Researcher: The target is the chemotaxis protein CheW from Halobacteriaceae: MAAVAAYQVLEFELGGKRYCVALEAVDEIVTNENEITEIPQAPAEVVGVTDLRGETTTIIDPRRALGLSTGAEAKYVVVFATDEEPIGWLIEDVSQVAAHEERALDESVATDAVNGVFKREETFSIWVDPTSIHDTALEAT

The starting antibody Fv, numbered sequentially along each chain, is: VH: EVKLVESGGGLVKPGGSLKLSCTASGITIDGFWNSWVRQIPEKRLEWVASIFHKDQTFYPDSVKGRFTISRDNVRNILYLQMSSLRSEDTALYYCARGLRLKYWGQGTLVTVSS VL: DIVMTQAAFSNPVTLGTSASISCRSTKSVLDSNGYIALYWYLQKPGQSPQLLIYQASKRASGVPDRFSSSGSGTDFTLRISRVEAEDVGVYYCAQGLNLLLTFGGGTKLEIK

This is the structural model for those sequences.
């Protein structure tokens, strides 16, 4: 029997819906207060770069990768640790850290960027693969 | 530069209470993963509390019900309220930041002794 | 509960040679997302701990490439190639599965 009974995730809001990513993929969360410098000819998902305490961080708007409206203010940046420079996502709001049991996972709705959906009673949390989104965005640069 | 400075340690009798503070600069306490970790005199490290966005908190069984992590977002201070203290709570208490404890303070010493 | 076990001492090493430090967990630290929630910290004399390795194998920012880590499931090894004088200290492994961070007892690295 595996030592892990649950999926540990960071939950957040995009486009009025709840999304999540693996908690271990997240490095930190900061308020969206830093100036973002646009990158010439960057893919649509890439907003630009910013300096986070001396580290250049690429800023992605995951709403563009997920086909969502970008009209709502993104209050936070969720930073992912990578093998190279950090990557940050513009997030409308951060909700909580949660654990989901495997039986809550519905993989029938999976796509390239979406691993599946965790369902609870009347709510769900869309489980996104940050590597898939990052690979697509960074290949174009 | 990120800097974490702990204070409020001291000598306290068993059953007593003490409130530790961690003042942060160069990074905000609000909305982020902040933790207290203690180092017992024999060099053992033990995590004792974490607080996340919207005051979601986490504790190991060893301190649950006795320790309370909290914060003051205006002053940028993280707190650890300790109650029902025992001799095994004697340790150097560090404030740390990040899910992987990337930033650490220098610690404040708590001694629980008769 | 997951217990992390380390020997209290490594063999003293000669400067410029390699050192290895082992860590064992009582249960797998692989999470359901496929990440290994295993970390390594160094505490130099008189200093606070510092993060060296996360996700079992990835170096934290600013950590020299002479530090590497490998392992799977329950057995992990931190390797230091070309040991330098500033590498002296106590090395801790830790696991973060289920948000219950637990540390090993630490392994002291000494220079001959």
């Amino acid at each position: 029997m595996a030592a892990v009974a649950a999926y540990q995730v960071l939950e957040f809001e995009l486009g009025g819906k709840r999304y999540c990513v693996a908690l271990e993929a997240v490095d930190e969360i900061v308020t969206n207060e830093n100036e973002i410098t646009e990158i010439p000819q960057a893919p649509a998902e890439v907003v630009g770069v910013t300096d986070l305490r001396g580290e250049t961080t690429t800023i992605i708007d995951p709403r563009r990768a997920l086909g969502l409206s970008t009209g709502a203010e993104a209050k936070y940046v969720v930073v992912f640790a990578t093998d190279e420079e950090p990557i940050g996502w513009l997030i409308e709001d951060v909700s909580q850290v949660a654990a989901h049991e495997e039986r809550a996972l519905d993989e029938s709705v999976a796509t390239d960027a979406v691993n599946g959906v965790f369902k609870r009673e009347e709510t769900f949390s869309i489980w996104v693969d940050p590597t898939s989104i990052h690979d697509t965005a960074l290949e174009a640069t | 530069e990120v800097k974490l400075v702990e204070s409020g340690g001291g000598l306290v009798k068993p059953g007593g209470s003490l409130k530790l503070s961690c003042t942060a600069s160069g990074i905000t306490i609000d909305g982020f993963w902040n933790s207290w970790v203690r180092q017992i005199p024999e060099k053992r490290l033990e995590w004792v509390a974490s607080i996340f966005h919207k005051d979601q908190t986490f504790y190991p069984d060893s301190v649950k019900g006795r320790f309370t992590i909290s914060r003051d977002n205006v002053r940028n201070i993280l707190y650890l309220q300790m109650s029902s203290l025992r001799s095994e709570d004697t340790a150097l208490y560090y404030c740390a930041r990040g899910l992987r404890l990337k930033y650490w303070g220098q610690g404040t010493l708590v001694t629980v002794s008769s | 509960d997951i217990v992390m076990t380390q020997a209290a001492f490594s063999n003293p090493v000669t400067l410029g040679t390699s050192a290895s430090i082992s860590c064992r967990s009582t249960k797998s630290v692989l999470d359901s997302n496929g990440y290994i929630a295993l970390y390594w910290y160094l505490q130099k004399p008189g200093q606070s701990p510092q993060l060296l390795i996360y996700q079992a194998s990835k170096r934290a920012s600013g950590v020299p490439d002479r530090f590497s880590s490998s392992g799977s499931g329950t057995d992990f090894t931190l390797r230091i190639s070309r040991v330098e004088a500033e590498d002296v200290g106590v090395y801790y492994c830790a696991q973060g599965l289920n948000l219950l961070l637990t540390f090993g007892g630490g392994t002291k690295l000494e220079i001959k």

Where does it sit?

Modeller: The heavy loops cover a hydrophobic patch around target L23, I29, V94 and V97. Light CDR-L1 follows target A6 to Q8, and both chains meet the acidic stretch around target E24 and D27. All structures and binding changes here are computed, and none is confirmed by measurement.

Researcher: Heavy F32 and W33, in CDR-H1, rest on target I29 and V97 respectively. Light S32 hydrogen-bonds to the target A6 backbone and touches Y7. If I introduce heavy F32->W + heavy W33->F + light S32->G, does binding go down?

Modeller: No, it is predicted to rise, and this mutant becomes the parent sequence. Heavy W32 spreads over target L23 and V26 through I29, hydrogen-bonding to the D27 backbone. Heavy F33 keeps target V97, and light G32 pairs backbones with target A6. Broader packing may help, but the three mutations share the credit.

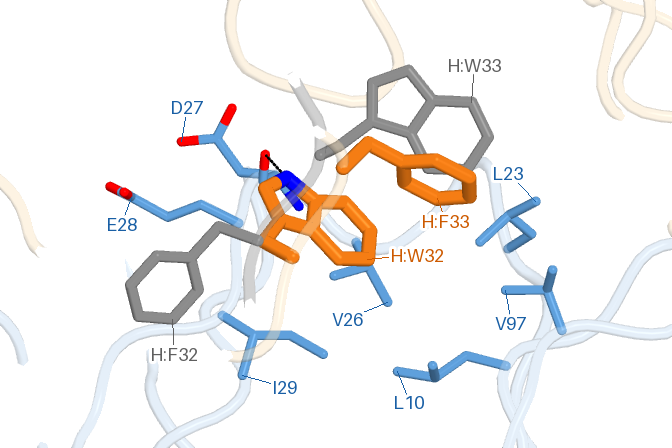
Heavy F32->W + W33->F near target D27, I29 and V97, with old side chains gray, new ones orange and target residues blue. Each close-up shows one of several predicted models, with close polar atoms joined by dashes; the text follows the consensus of the predictions, so the two can differ.

Researcher: Consider heavy G31->P, where glycine only grazes target I29. Does it raise, lower or preserve binding?

Modeller: It raises predicted binding and joins the parent sequence. The proline lies against target I29, V30 and Y76, probably filling hydrophobic space that glycine leaves empty.

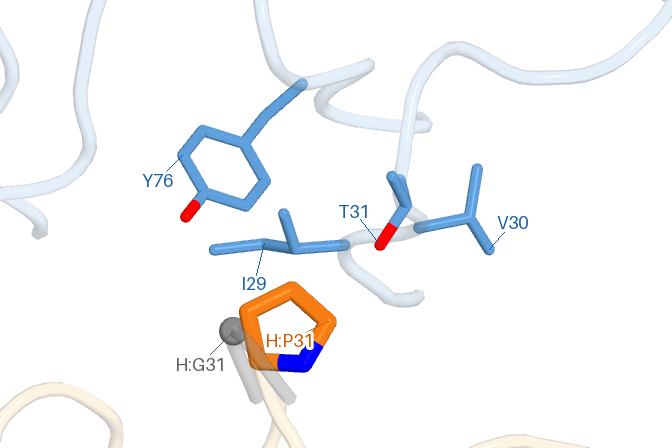
Heavy G31->P beside target I29, V30 and Y76.

Researcher: Heavy F33 now contacts target L23 and V97. Light D31 skims target A5, A6 and Q8, while light Y35 covers target A22, E24 and A25. Does heavy F33->W + light D31->R + light Y35->N help or hurt?

Modeller: Neither, by prediction, so the parent sequence stays. Light R31 forms a salt bridge with target E24, and light N35 hydrogen-bonds to it. Light N33 loses its hold on target Q8, A22 and W127, and heavy W33 misses target L23, so gains and losses may cancel.

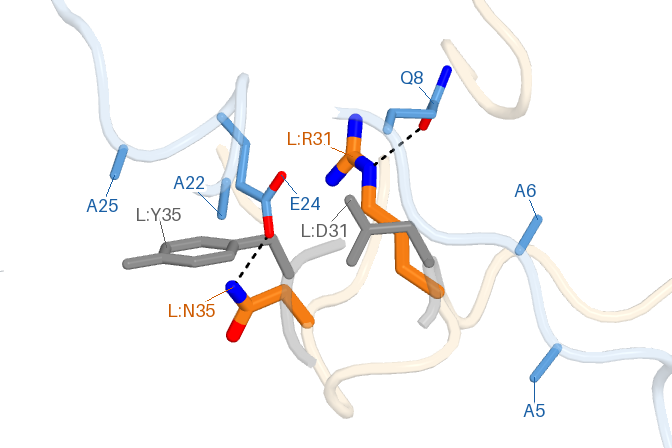
Light D31->R + Y35->N near target Q8, A22 and E24.

Researcher: Heavy P31 meets target I29, V30 and Y76, light G32 bonds to the target A5 and A6 backbone, and light L99 touches target L23 and V97. Is heavy P31->A + light G32->P + light L99->I bad news?

Modeller: Neither good nor bad, computationally. Heavy A31 retains target I29 and Y76, suggesting a small nonpolar side chain may suffice. Light P32, lacking an amide hydrogen, trades backbone bonds for packing on target A5 to Y7. Light I99 keeps leucine's partners.

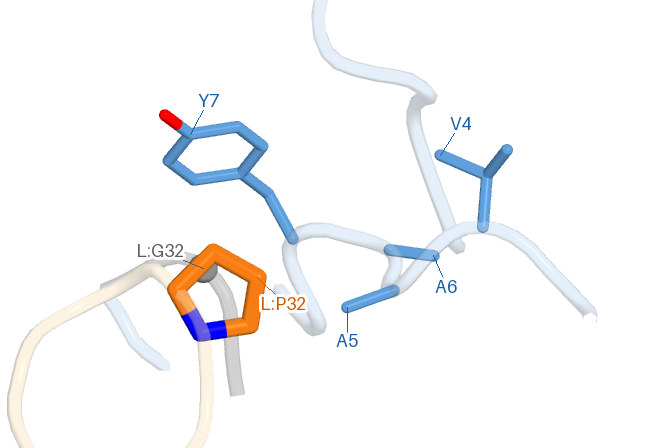
Light G32->P beside target A5, A6 and Y7.

Researcher: Heavy R100, in CDR-H3, bonds to the target E24 backbone and forms a salt bridge with D27. Light D31 skims target Q8, and light Y35 covers target A22, E24 and A25. With heavy R100->G + light D31->W + light Y35->F, does binding drop?

Modeller: No, the prediction holds steady. Heavy G100 loses contact, while light W31 spans target A5 to Q8 and E24, and light F35 packs as tyrosine does. The tryptophan may compensate, so arginine is not necessarily dispensable.

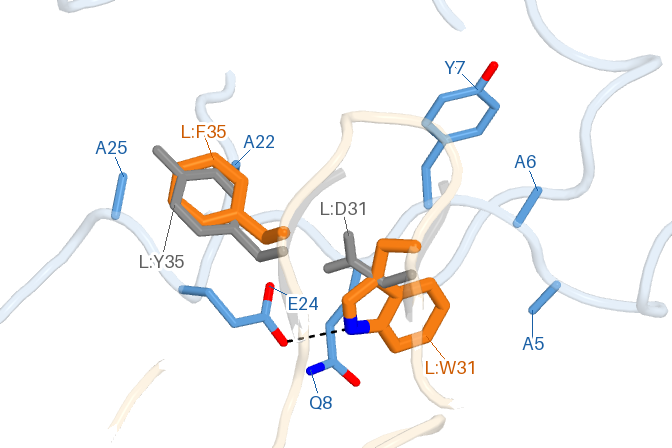
Light D31->W + Y35->F near target A5 to Q8 and E24.

Researcher: Consider the reversion light G32->S, where glycine bonds to the target A5 and A6 backbone. What happens to binding?

Modeller: Predicted binding is preserved. Serine bonds to target A6 and touches Y7, though light N33 loses its bond to target W127. The earlier gain therefore seems not to depend on this glycine.

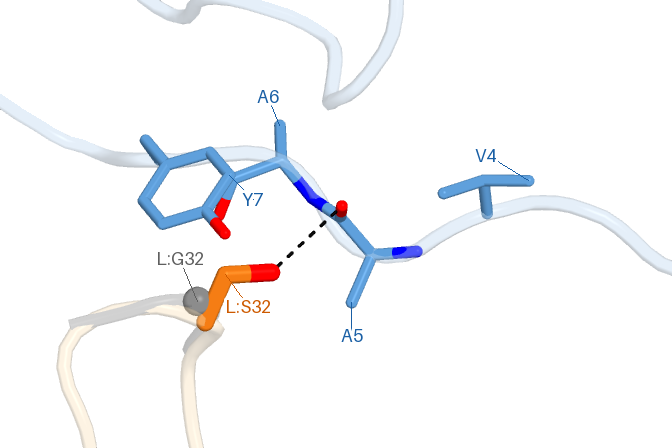
Light G32->S beside target A6 and Y7.

Researcher: Does light G32->A, at that same backbone contact, help or hurt?

Modeller: Neither, in the model. Alanine keeps the backbone bond to target A6 and touches A6 and Y7. The main chain can do this bonding, which probably leaves the side chain some freedom.

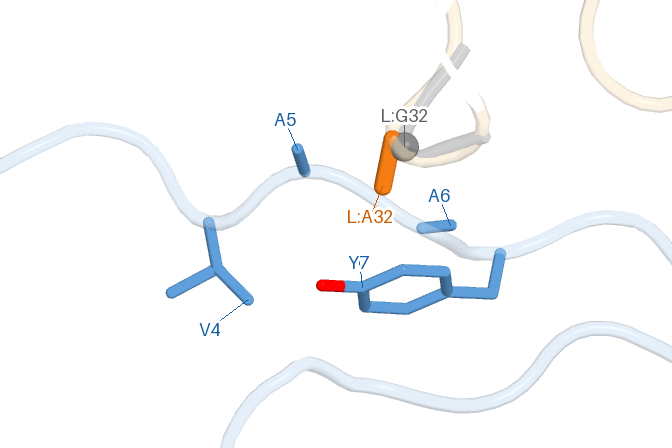
Light G32->A beside target A6 and Y7.

Researcher: Light L101, in CDR-L3, has no lasting target contact. Is light L101->Y bad news?

Modeller: It is predicted to make little difference. Tyrosine makes no lasting contact either, so the larger ring apparently has nothing to engage.

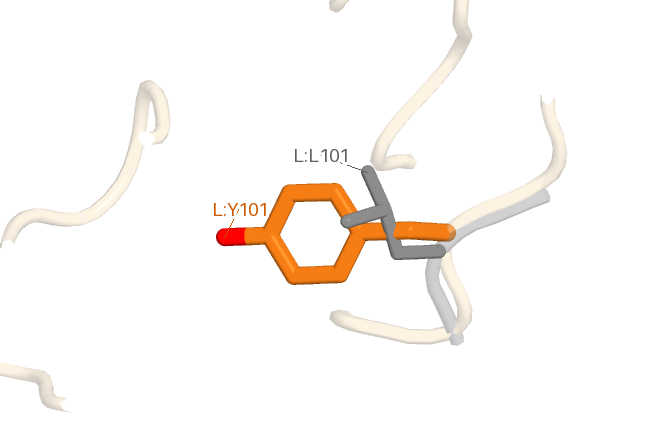
Light L101->Y, with no target residue close enough to draw.

Researcher: Heavy Y103, in CDR-H3, just brushes target R53. If I introduce heavy Y103->E, does binding fall?

Modeller: No, computed binding stays level. Glutamate could pair with arginine, but no stable contact forms. An opposite charge nearby does not guarantee a salt bridge.

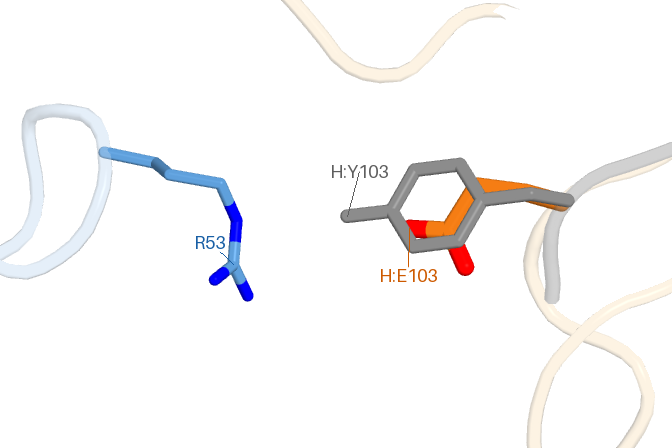
Heavy Y103->E near target R53.

Researcher: Light D31 and L97 both skim target A5 and Q8, and light framework Y54 grazes target A81. Consider light D31->E + light Y54->K + light L97->H. Is binding raised, lowered or preserved?

Modeller: Preserved, by prediction. Light K54 forms a salt bridge with target D27, light E31 touches target Q8, and light H97 stays marginal. Light N33 loses its bonds to target Q8 and W127, possibly offsetting the new pairing.

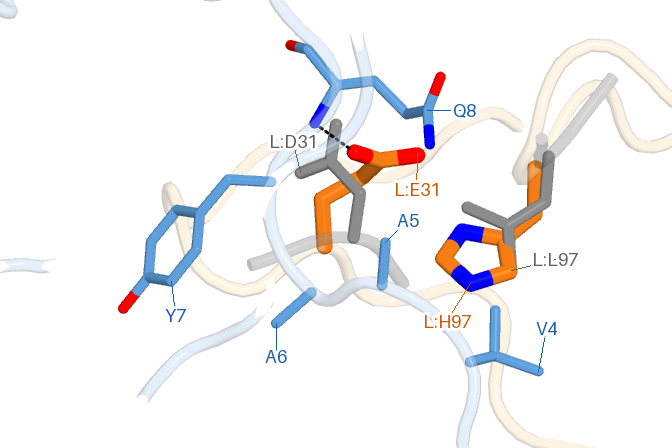
Light D31->E + L97->H near target A5 and Q8.

Researcher: Light A37 makes only glancing contact with target E24. Does light A37->V help or hurt?

Modeller: Neither is expected. Valine remains just as peripheral, and its methyl groups offer little to a carboxylate.

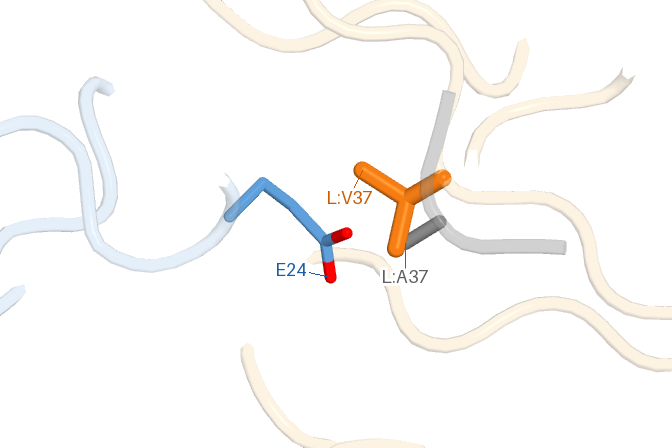
Light A37->V near target E24.

Researcher: Heavy G26 brushes target R53, light G32 bonds to target A5 and A6, and light Y35 covers target A22, E24 and A25. Is heavy G26->P + light G32->L + light Y35->K bad news?

Modeller: Neither good nor bad, as modelled. Heavy P26 stays marginal, and light L32 adds packing on target A5 to Y7 and E102. Light K35 touches target A22 and E24 without a salt bridge, while light K58 loses its bridge to target D83. These changes may balance.

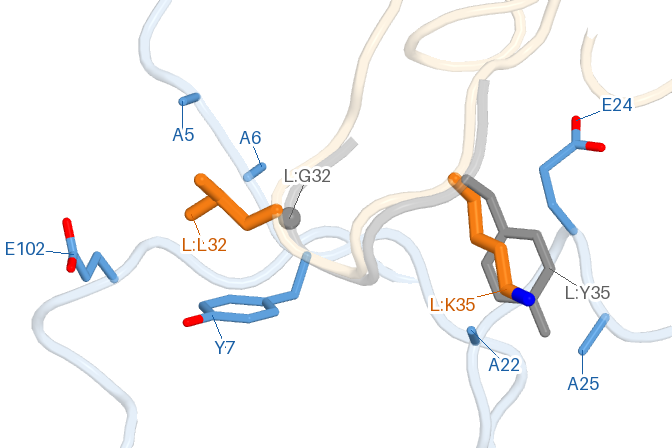
Light G32->L + Y35->K near target Y7, E24 and E102.

Researcher: Light L30 hardly reaches target A5. With light L30->V, does binding go down?

Modeller: No, it is predicted to hold. Valine is equally remote, so shortening this side chain probably sacrifices little.

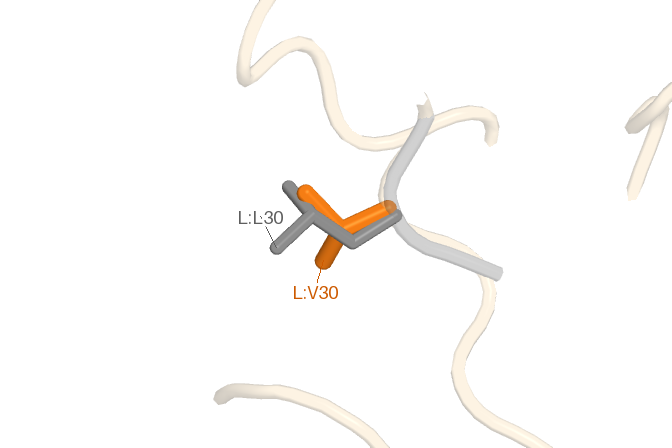
Light L30->V, with no target residue near enough to show.

Researcher: Consider heavy F52->L. This CDR-H2 ring nestles among target L10, I29, V94, Q96 and V97. Does the swap raise, lower or preserve binding?

Modeller: It preserves predicted binding, although leucine keeps only target Q96 and V97. Heavy P31 picks up target V94 and heavy H53 bonds to target D93, so neighbours may compensate.

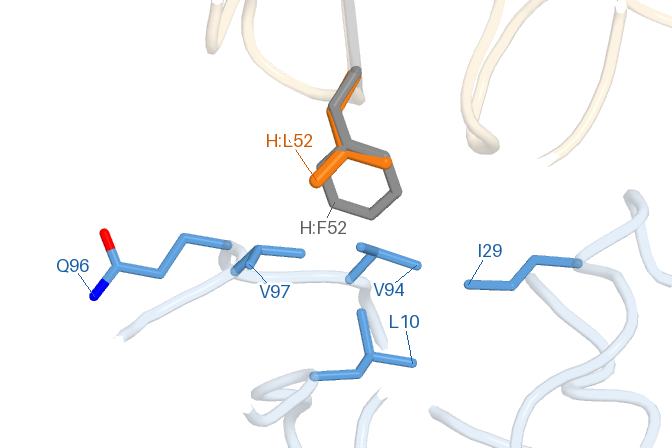
Heavy F52->L among target L10, I29, V94, Q96 and V97.

Researcher: Heavy W32 lies along target V26 to I29 and bonds to the D27 backbone. Does the reversion heavy W32->F help or hurt?

Modeller: Neither, computationally. Phenylalanine covers the same stretch without the hydrogen bond, and heavy R97 gains a salt bridge to target E28. Either ring seems adequate here, so the contacts leave the first mutant's gain unexplained.

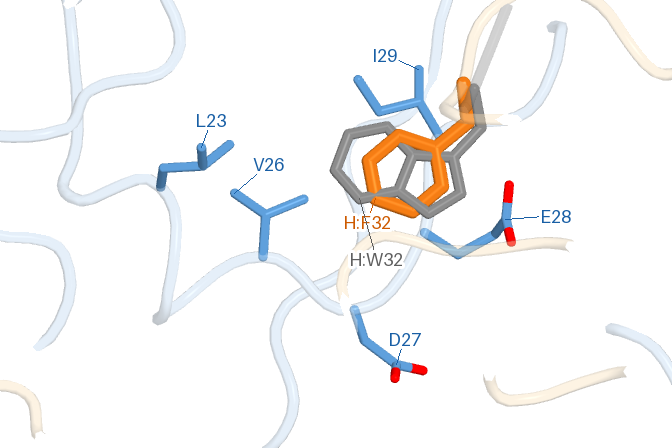
Heavy W32->F along target V26 to I29.

Researcher: Which design comes out best?

Modeller: The parent sequence carrying heavy G31->P + heavy F32->W + heavy W33->F + light S32->G. Its interface is confidently modelled, and its predicted binding is far better than the start's: VH: EVKLVESGGGLVKPGGSLKLSCTASGITIDPWFNSWVRQIPEKRLEWVASIFHKDQTFYPDSVKGRFTISRDNVRNILYLQMSSLRSEDTALYYCARGLRLKYWGQGTLVTVSS VL: DIVMTQAAFSNPVTLGTSASISCRSTKSVLDGNGYIALYWYLQKPGQSPQLLIYQASKRASGVPDRFSSSGSGTDFTLRISRVEAEDVGVYYCAQGLNLLLTFGGGTKLEIK

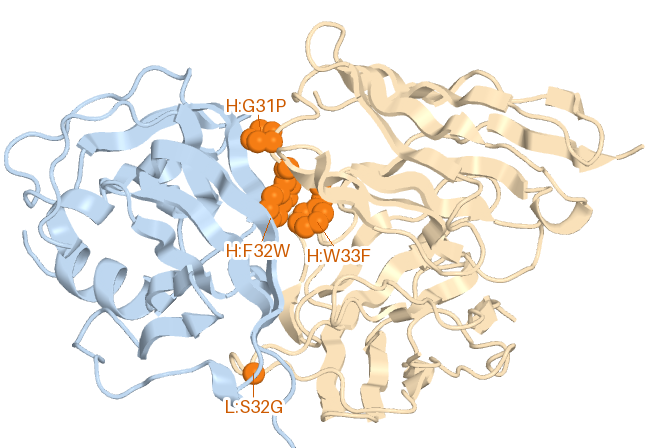
The final complex, with the target pale blue, the binder pale orange and changed side chains as orange spheres.

Researcher: What does this target want from a binder?

Modeller: The predictions favor nonpolar coverage around target L23, I29, Y76 and V97. That means a compact side chain at heavy 31, aromatics at heavy 32 and 33, and hydrophobes at heavy 52 and light 99. Proline at heavy 31 is the only isolated gain.

Polar contacts surround that patch: heavy R100 with target D27, heavy K54 with target D93, light K58 with target D83, light Y39 and Q55 with target E24, and light N33 with target Q8. Only R100 is varied among these, so their individual worth is uncertain. Light 32 accepts varied side chains.

No mutant is predicted to be clearly worse than its parent sequence, so the cautions are modest. Avoid glycine at heavy 31, expect little from peripheral swaps, and do not count on added charge or bulk in CDR-L1, where new contacts tend to come with losses at light N33.